# Side-chain choices in a minibinder for a C-type lectin domain-containing protein

The surface covered by the binder had two main parts: an extended strand near the target's N terminus, and a patch formed by loops and the C-terminal tail. The target was a C-type lectin domain-containing protein from placental mammals (Eutheria). The 73-residue minibinder paired its first strand with the target's strand and added contacts from its third strand and its helix. All structures and outcomes here are predictions, with no binding measurements behind them.

Target sequence: MTSEITYAEVRFQNESKFSGINSASSAETAWSCCPKNWKPFSSNCYFISTESASWQNSEKDCARMEAHLLVINTQEEQDFIFQNLQEESAYFVGLSDPEGQRHWQWVDQTPYNESSTFWHPQEPSDPNERCVVLNFRKTPKRWRWGWNDVHCVVRQRSVCEMMKIHL

Starting binder sequence: MKEKHIFIADLTIKTEGNKITANEKITYEGPKETRTFTREFTIEAPKNKEKVIKEIQKHFLKYLDGLIKKDTQ

A model of the two together, with the target as the first chain:
């Protein structure tokens, strides 16, 4: 058994001057927010990466920010995300098939629901492509966003998601 | 040989008018890696600024405690 020593030093710095007066002229509200450079929607914050990495490294990058790769729960969430993506790029989400058995799994264990998916026509197409991106694709009728399976080792941008900070 | 886990946690709070900005930085140095966690957020607080600052400090300590638990389990 390995011995472990944990040291933590906490430093608070206040660069403000208080008047020392709390006014009672407005009702206190619940405070929620997203970090700088994160986009708020509903109860969550989203970070859209400009850096490319493998699916696994993209997941690690999200985790370093106390987040996870995007889990798409609703049409409204997906529409919001699409509005914020660049059409010439593809973006990993938190959906994978780690055993190659077409058992799609969200990173947060949200149940995969086939009736609530946004695959491009004829996708998923290749059992060796076990990770999922959002990409913009020309269909016979129009250009649209959707899901596409890709090899997990290809380098792509990504979308991270976390809950809003509540104080 | 003992394995060391060192956390240095810095919270800087700046108030300008009705806005309170928090800059959080936690540096972790462990046996296998060094990581830095940084984030900044801003809250509109026209009233009760002292209470908001206390809540930010509490939230930061809870965040740090969560990181410590992950790295020591």
């Amino acid at each position: 058994m390995t011995s472990e020593i944990t040291y933590a030093e906490v430093r608070f710095q206040n660069e403000s001057k208080f008047s020392g007066i709390n006014s009672a002229s407005s009702a206190e509200t619940a405070w929620s927010c997203c970090p700088k450079n994160w986009k708020p929607f509903s109860s969550n914050c989203y970070f859209i990466s400009t850096e490319s990495a493998s699916w696994q490294n993209s997941e690690k990058d999200c985790a370093r920010m106390e987040a996870h790769l995007l889990v798409i729960n609703t049409q409204e969430e997906q529409d919001f995300i699409f509005q914020n993506l660049q059409e010439e790029s593809a973006y990993f989400v938190g959906l994978s098939d780690p055993e190659g058995q077409r058992h799609w799994q969200w990173v947060d264990q949200t149940p995969y629901n086939e009736s609530s998916t946004f695959w491009h026509p004829q996708e998923p197409s290749d059992p060796n492509e076990r990770c999922v991106v959002l990409n913009f694709r020309k269909t016979p009728k129009r250009w649209r966003w959707g899901w596409n399976d890709v090899h997990c080792v290809v380098r792509q941008r990504s979308v991270c998601e976390m809950m809003k900070i509540h104080l | 040989m003992k394995e060391k886990h060192i956390f240095i946690a810095d919270l800087t709070i700046k108030t300008e008018g009705n806005k309170i900005t928090a800059n959080e930085k936690i540096t972790y140095e462990g046996p296998k890696e060094t990581r830095t966690f940084t984030r900044e957020f801003t809250i509109e607080a026209p009233k009760n600024k002292e209470k908001v600052i206390k809540e930010i400090q509490k939230h930061f300590l809870k965040y740090l405690d969560g990181l410590i638990k992950k790295d020591t389990q």

Each trial edited the best design so far and was compared with it. Residues belong to the binder unless identified as the target's.

## Trial 1: T15S, K51A and F60T

Together, T15S, K51A and F60T ranked far worse than the starting design and were discarded. T15 had hydrogen-bonded to target S16, while on the helix K51 had formed a salt bridge with target E28 and F60 had rested against target F12. The variant could not be placed reliably on the target. Every edit shortened a contacting side chain, but their separate costs remained unknown.

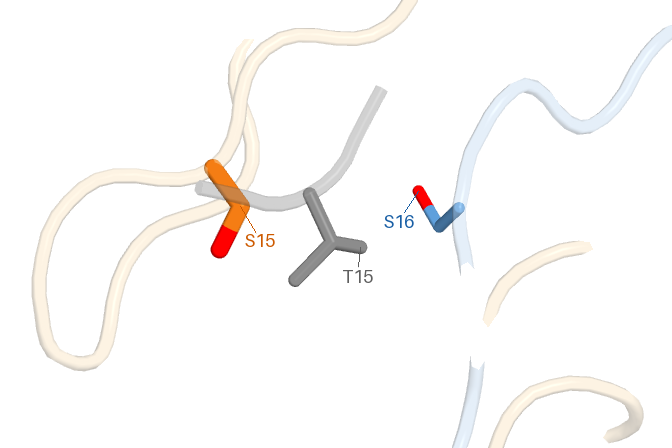
T15S is shown near target S16 with the variant laid onto the earlier pose, the old side chain in gray, the new in orange and the target in blue. These views use one predicted model apiece and draw its polar contacts as dashes; the description keeps to bonds found in a majority of the models.

## Trial 2: F37L

F37L scored above the starting design and was carried forward. On the third strand, F37 had only grazed target R64 and E66, and leucine kept a marginal contact with target R64. Elsewhere, K51 stopped packing against target E28. These contacts did not explain the gain.

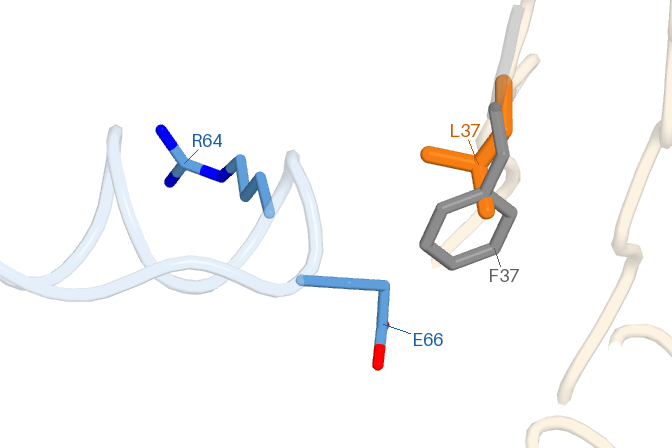
F37L is shown with target R64 and E66.

## Trial 3: E40D

With E40D, the design ranked far worse, so glutamate stayed. E40, on the third strand, had lain against target K36 and shared a backbone hydrogen bond with it. No dependable bound arrangement emerged for the variant. Aspartate has the same charge but is shorter and less suited to strands, so it may have disturbed that backbone pairing.

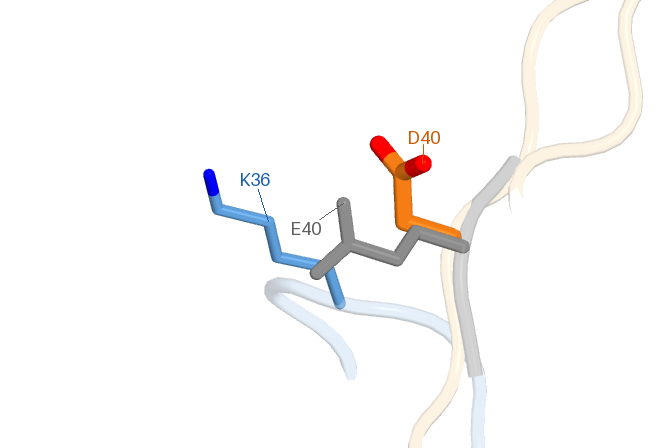
E40D is shown beside target K36.

## Trial 4: H5K and T12D

The first-strand edits H5K and T12D left the ranking about the same and were not kept. K5 preserved the backbone bonds to target I5 and Y7, trading contact with target T6 for a salt bridge to target E4. D12 lost threonine's packing against target Q13 and E15 and put a negative charge near the latter. The attraction and repulsion may have offset each other.

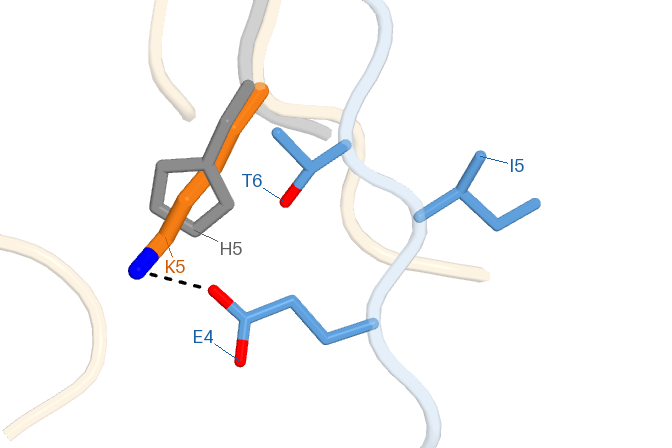
H5K is shown with target E4, I5 and T6.

## Trial 5: I6H, A9W and R39I

The variant carrying I6H, A9W and R39I scored far below the best design so far and was dropped. I6 had only brushed target Y7, whereas A9 had sat within the strand pairing, against target V10. On the third strand, R39 had touched target P35 and I165. Tryptophan may have been too bulky for alanine's place, but without a trustworthy model of the complex or a separate test, the cause stayed uncertain.

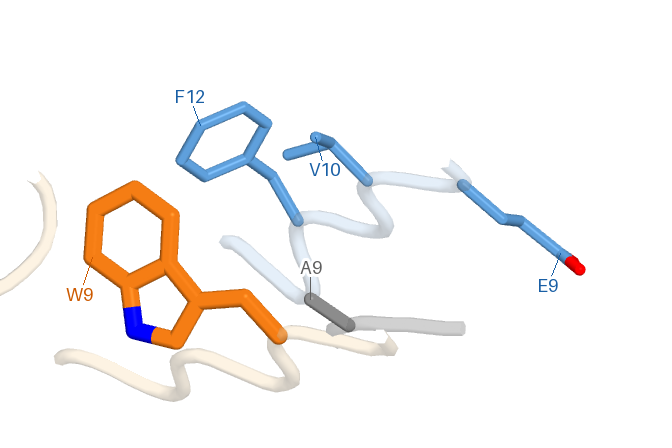
A9W is shown with target E9, V10 and F12.

## Trial 6: E55K and G66F

The helix edits E55K and G66F ranked far better, and both were retained. E55 had scarcely reached target L167, whereas lysine lay against target W31 and L167 and formed a salt bridge with target E28. Where glycine had made no lasting contact, F66 covered target A63 and E66. E33 also gained a salt bridge to target R64, and R39 a hydrogen bond to the backbone of target M65. Charge pairing, added packing and removal of a helix-weakening glycine could each have helped.

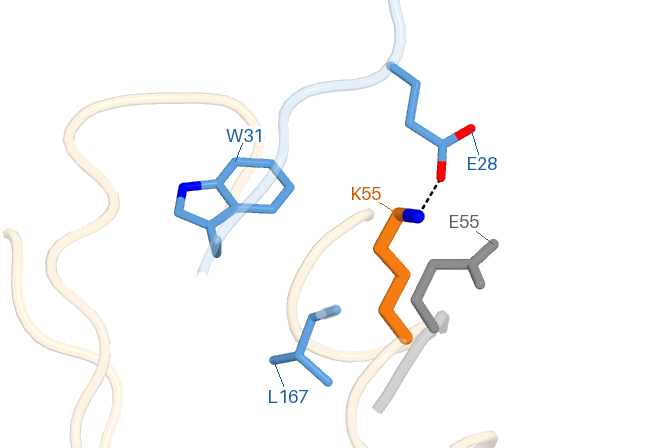
E55K is shown with target E28, W31 and L167.

## Trial 7: E3K, H5E and Y63F

Combining E3K, H5E and Y63F gave a design that ranked far worse and was set aside. Positions 3 and 5 lost their backbone bonds to target S3, I5 and Y7, undoing one end of the strand pairing. Repulsion between the new E5 and target E4 may have contributed. On the helix, F63 still touched target E66 but, lacking tyrosine's hydroxyl, lost the hydrogen bond to the backbone of target R64.

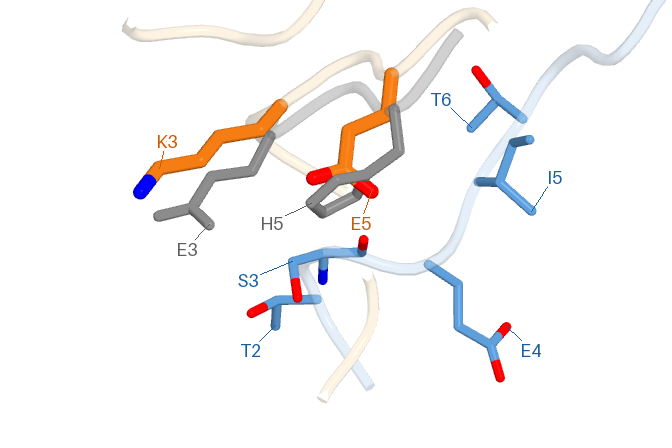
H5E and E3K are shown along target T2 through T6.

## Trial 8: R35A, F41V and L67M

R35A, F41V and L67M together scored far below the best design so far, and none was kept. A35 removed a positive charge near target R64 but also most of the packing there, while M67 preserved leucine's contact with that residue. On the third strand, V41 touched target C33 and P35 but no longer reached target I165. Lost hydrophobic coverage was a plausible cause, though it was not isolated.

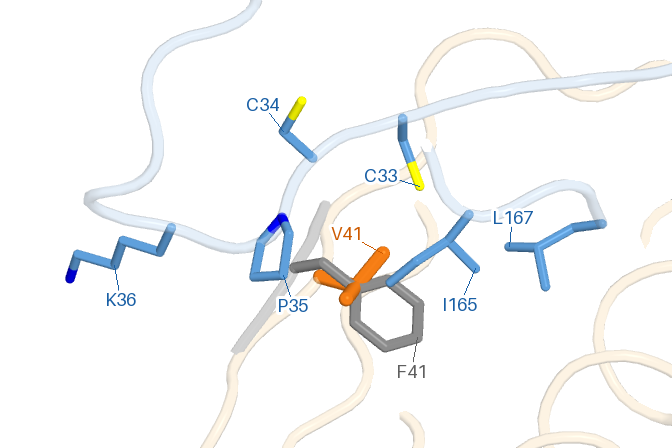
F41V is shown with target residues including C33, P35 and I165.

## Trial 9: F7D, L11Y and N48V

After F7D, L11Y and N48V, the design ranked far worse and was discarded. Within the paired strand, F7 had covered target T6 and A8, and L11 had met target F12. N48, in a loop, had touched target W31. The variant had no reliable position on the target. Replacing a strand-favoring aromatic residue with charged aspartate may have disrupted the pairing, although the other edits could have shared the blame.

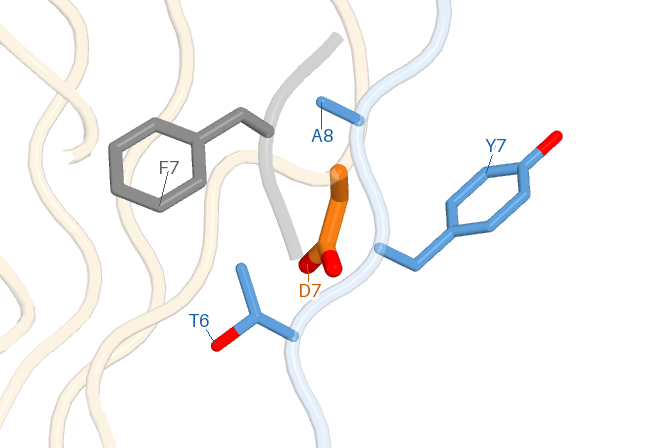
F7D is shown with target T6, Y7 and A8, with the variant laid onto the earlier pose.

## Trial 10: E44F, E50S and H59N

The set E44F, E50S and H59N ranked far worse and went no further. On the third strand, F44 gained a backbone hydrogen bond to target W31. On the helix, however, S50 lost contact with target F18, and N59 only skimmed target L167, where histidine had packed against both that residue and target I165. The losses along the helix may have outweighed the new bond.

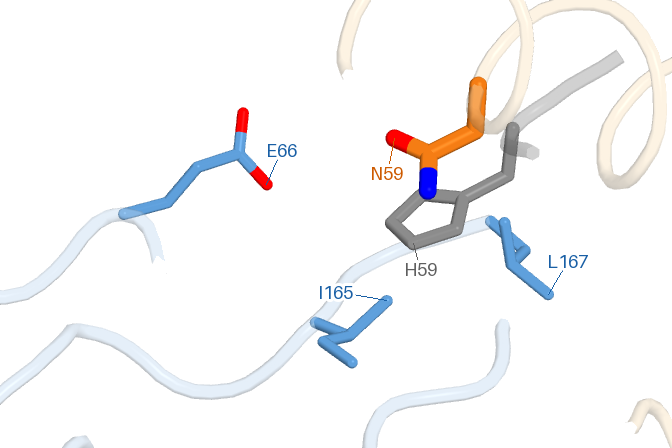
H59N is shown with target E66, I165 and L167.

## Trial 11: R39K, E44I and K70Y

With R39K, E44I and K70Y, the variant scored above the best design so far and replaced it. K39 preserved arginine's packing on target P35 and M65, its hydrogen bond to the latter's backbone and its salt bridge to target E66. I44, a hydrophobic residue suited to strands, settled against target W31 and made a backbone hydrogen bond to it. Near the helix end, Y70 extended lysine's contact with target A63 to include target K60 and R64. Broader packing probably helped, but no single edit could be credited.

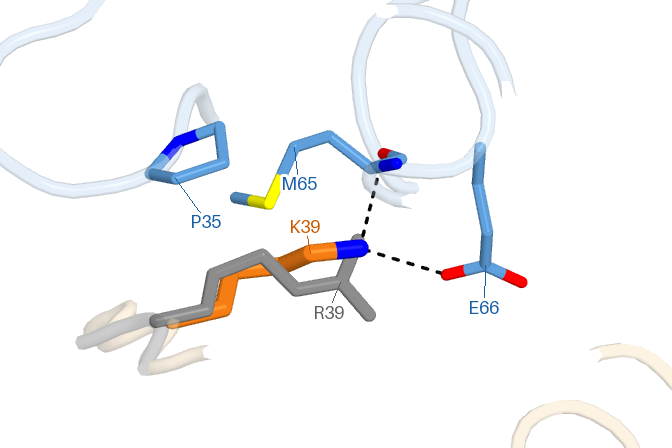
R39K is shown with target P35, M65 and E66.

## Trial 12: K2S, L11Q and I44E

K2S, L11Q and I44E scored about level with the best design so far, which stayed in place. S2 exchanged loop packing against target S3 and I5 for a hydrogen bond to target S3. Q11 maintained both the strand pairing and the contact with target F12. Restoring E44 gave up most contact with target W31, suggesting that isoleucine was dispensable in this combination.

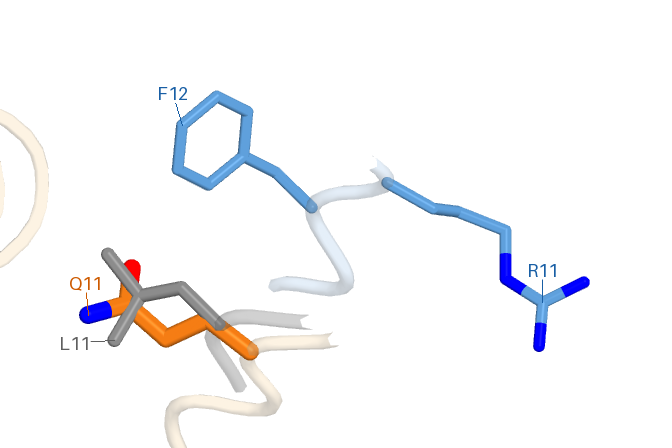
L11Q is shown with target R11 and F12.

## Trial 13: A9S, Q57R and Y70T

The edits A9S, Q57R and Y70T made little difference to the ranking and were not adopted. S9 kept the backbone bonds to target E9 and R11, consistent with a small residue fitting there. On the helix, R57 met target F12 as glutamine had. T70 lost tyrosine's contacts, so these were apparently either modest in value or compensated elsewhere.

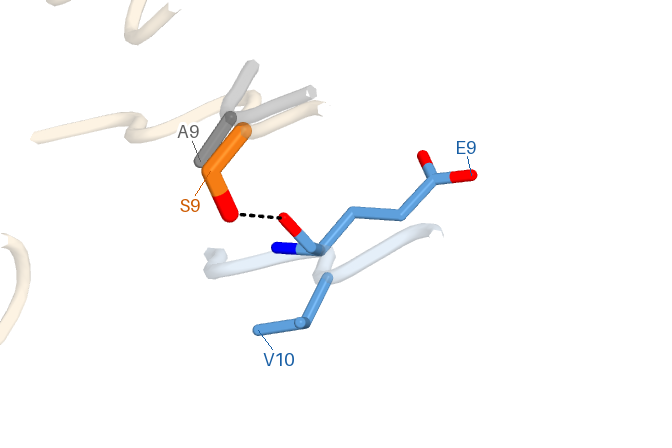
A9S is shown beside target E9 and V10.

## Trial 14: H5R and K49Y

A variant with H5R and K49Y ranked about the same and was not retained. Like lysine in trial 4, R5 kept the strand pairing and formed a salt bridge with target E4, but gave up packing against target T6. Neither lysine nor tyrosine at helix position 49 made a persistent target contact. Once again, an added charge pair came with no net gain.

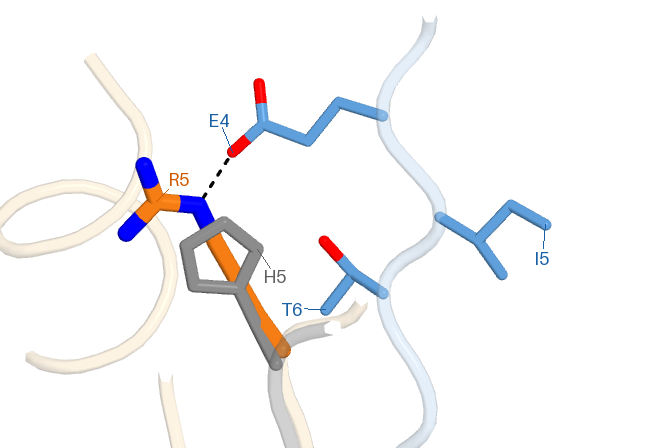
H5R is shown with target E4, I5 and T6.

## Trial 15: K55E and Q57K

K55E and Q57K left the ranking essentially unchanged, so K55 and Q57 remained. K57 still lay against target F12, while E55 made only glancing contact with target L167. Because reversing E55K was tolerated, G66F looked the likelier source of the gain in trial 6. The comparison was imperfect, since other positions had changed and K55 had already lost its salt bridge to target E28.

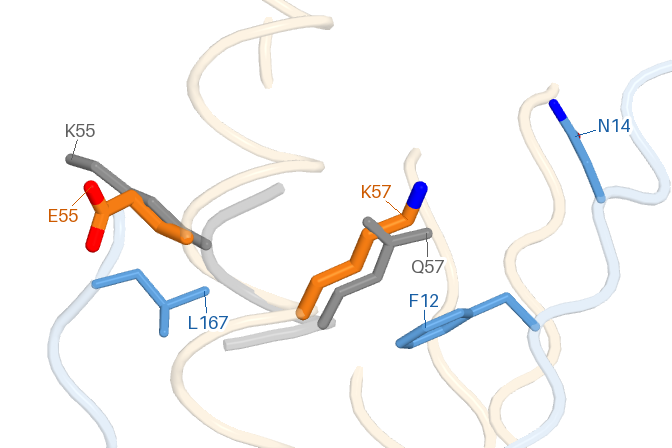
Q57K and K55E are shown with target F12, N14 and L167.

## Trial 16: Y63S

Y63S alone scored far below the best design so far and was rejected. Tyrosine had reached from the helix to lie against target E66 and hydrogen-bond to the backbone of target R64. With serine, no convincing complex was predicted. Serine also carries a hydroxyl, but it probably could neither span that distance nor replace the ring's packing.

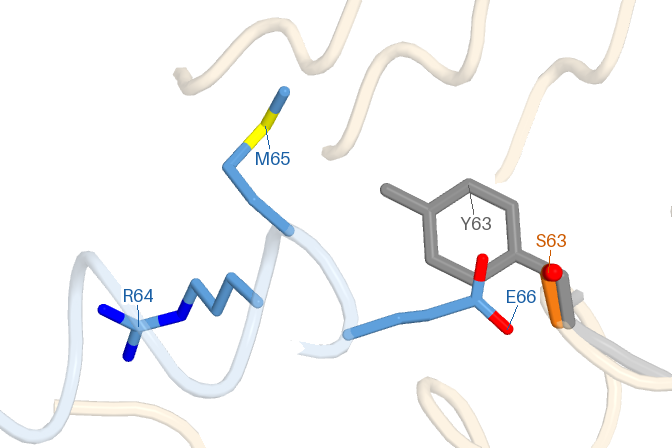
Y63S is shown with target R64, M65 and E66, with the variant laid onto the earlier pose.

## Trial 17: I13W, E40T and F66Y

Together, I13W, E40T and F66Y ranked on a par with the best design so far and were not carried forward. W13 added packing against target F12, Q13 and N14. Y66 kept a ring against target A63, hydrogen-bonded to its backbone and also touched target E66. T40 preserved the backbone bond to target K36. Since threonine is uncharged and favors strands, the contrast with E40D suggested that backbone geometry mattered more than charge here.

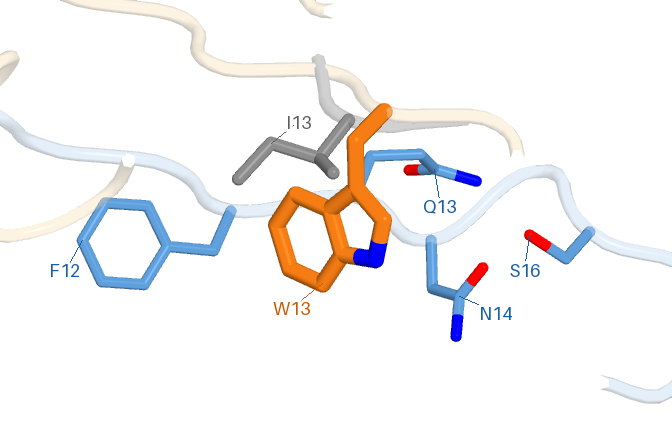
I13W is shown with target F12, Q13, N14 and S16.

## Trial 18: K39F

The single edit K39F ranked worse, and lysine was kept. Phenylalanine packed against target P35, W38 and M65, but could make neither the hydrogen bond to the backbone of target M65 nor the salt bridge to target E66. The site appeared to prefer a long side chain with a positive tip to a purely hydrophobic one.

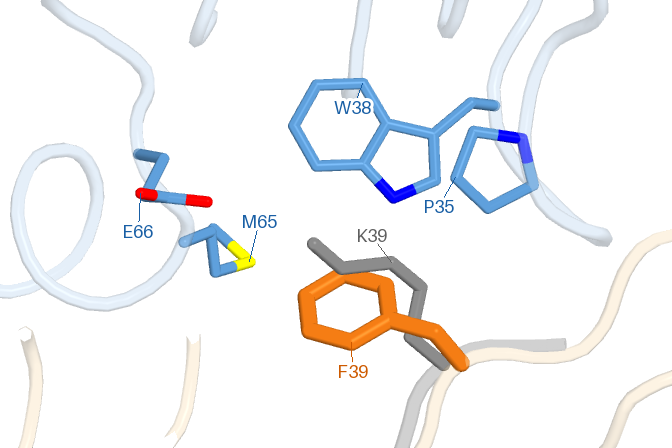
K39F is shown with target P35, W38, M65 and E66.

## The resulting design

The best design overall came from trial 11. It carried F37L, R39K, E44I, E55K, G66F and K70Y, and ranked far better than the start, with a confidently predicted interface.

Final binder sequence: MKEKHIFIADLTIKTEGNKITANEKITYEGPKETRTLTKEFTIIAPKNKEKVIKKIQKHFLKYLDFLIKYDTQ

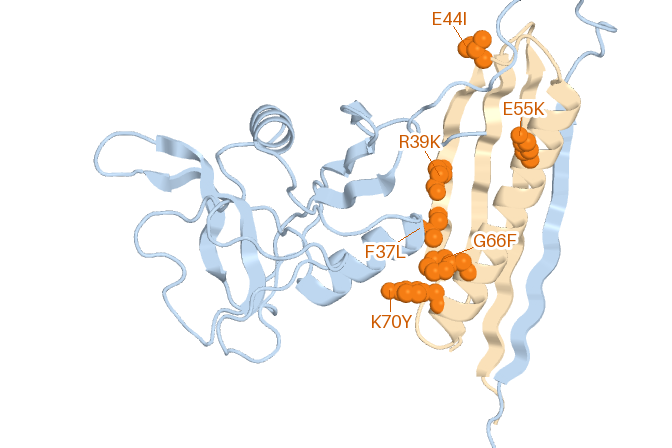
The final complex is shown with the target in pale blue, the binder in pale orange and the side chains that differ from the start as orange spheres.

## What this target wants from a binder

The predictions favored an unbroken backbone pairing between the binder's first strand and target S3 through E15. The best design held phenylalanine at position 7 and a small residue at 9. Histidine, lysine or arginine served at 5, and leucine or glutamine at 11.

On the third strand, they favored leucine over phenylalanine at 37, lysine or arginine at 39 facing target M65 and E66, and glutamate or threonine at 40 opposite target K36. F41 and I44 supplied hydrophobic cover for target C33, I165 and W31, although I44 seemed replaceable. On the helix, the preference was for tyrosine at 63 and probably an aromatic ring at 66, against target A63 through E66. Positions 55, 57 and 70 appeared more tolerant.

The clearest edits to avoid were E40D and Y63S, followed by K39F, each tested alone. Combined edits gave less certain warnings against acidic residues at 5 and 7, a bulky residue at 9, and smaller side chains at 41, 59 and 60.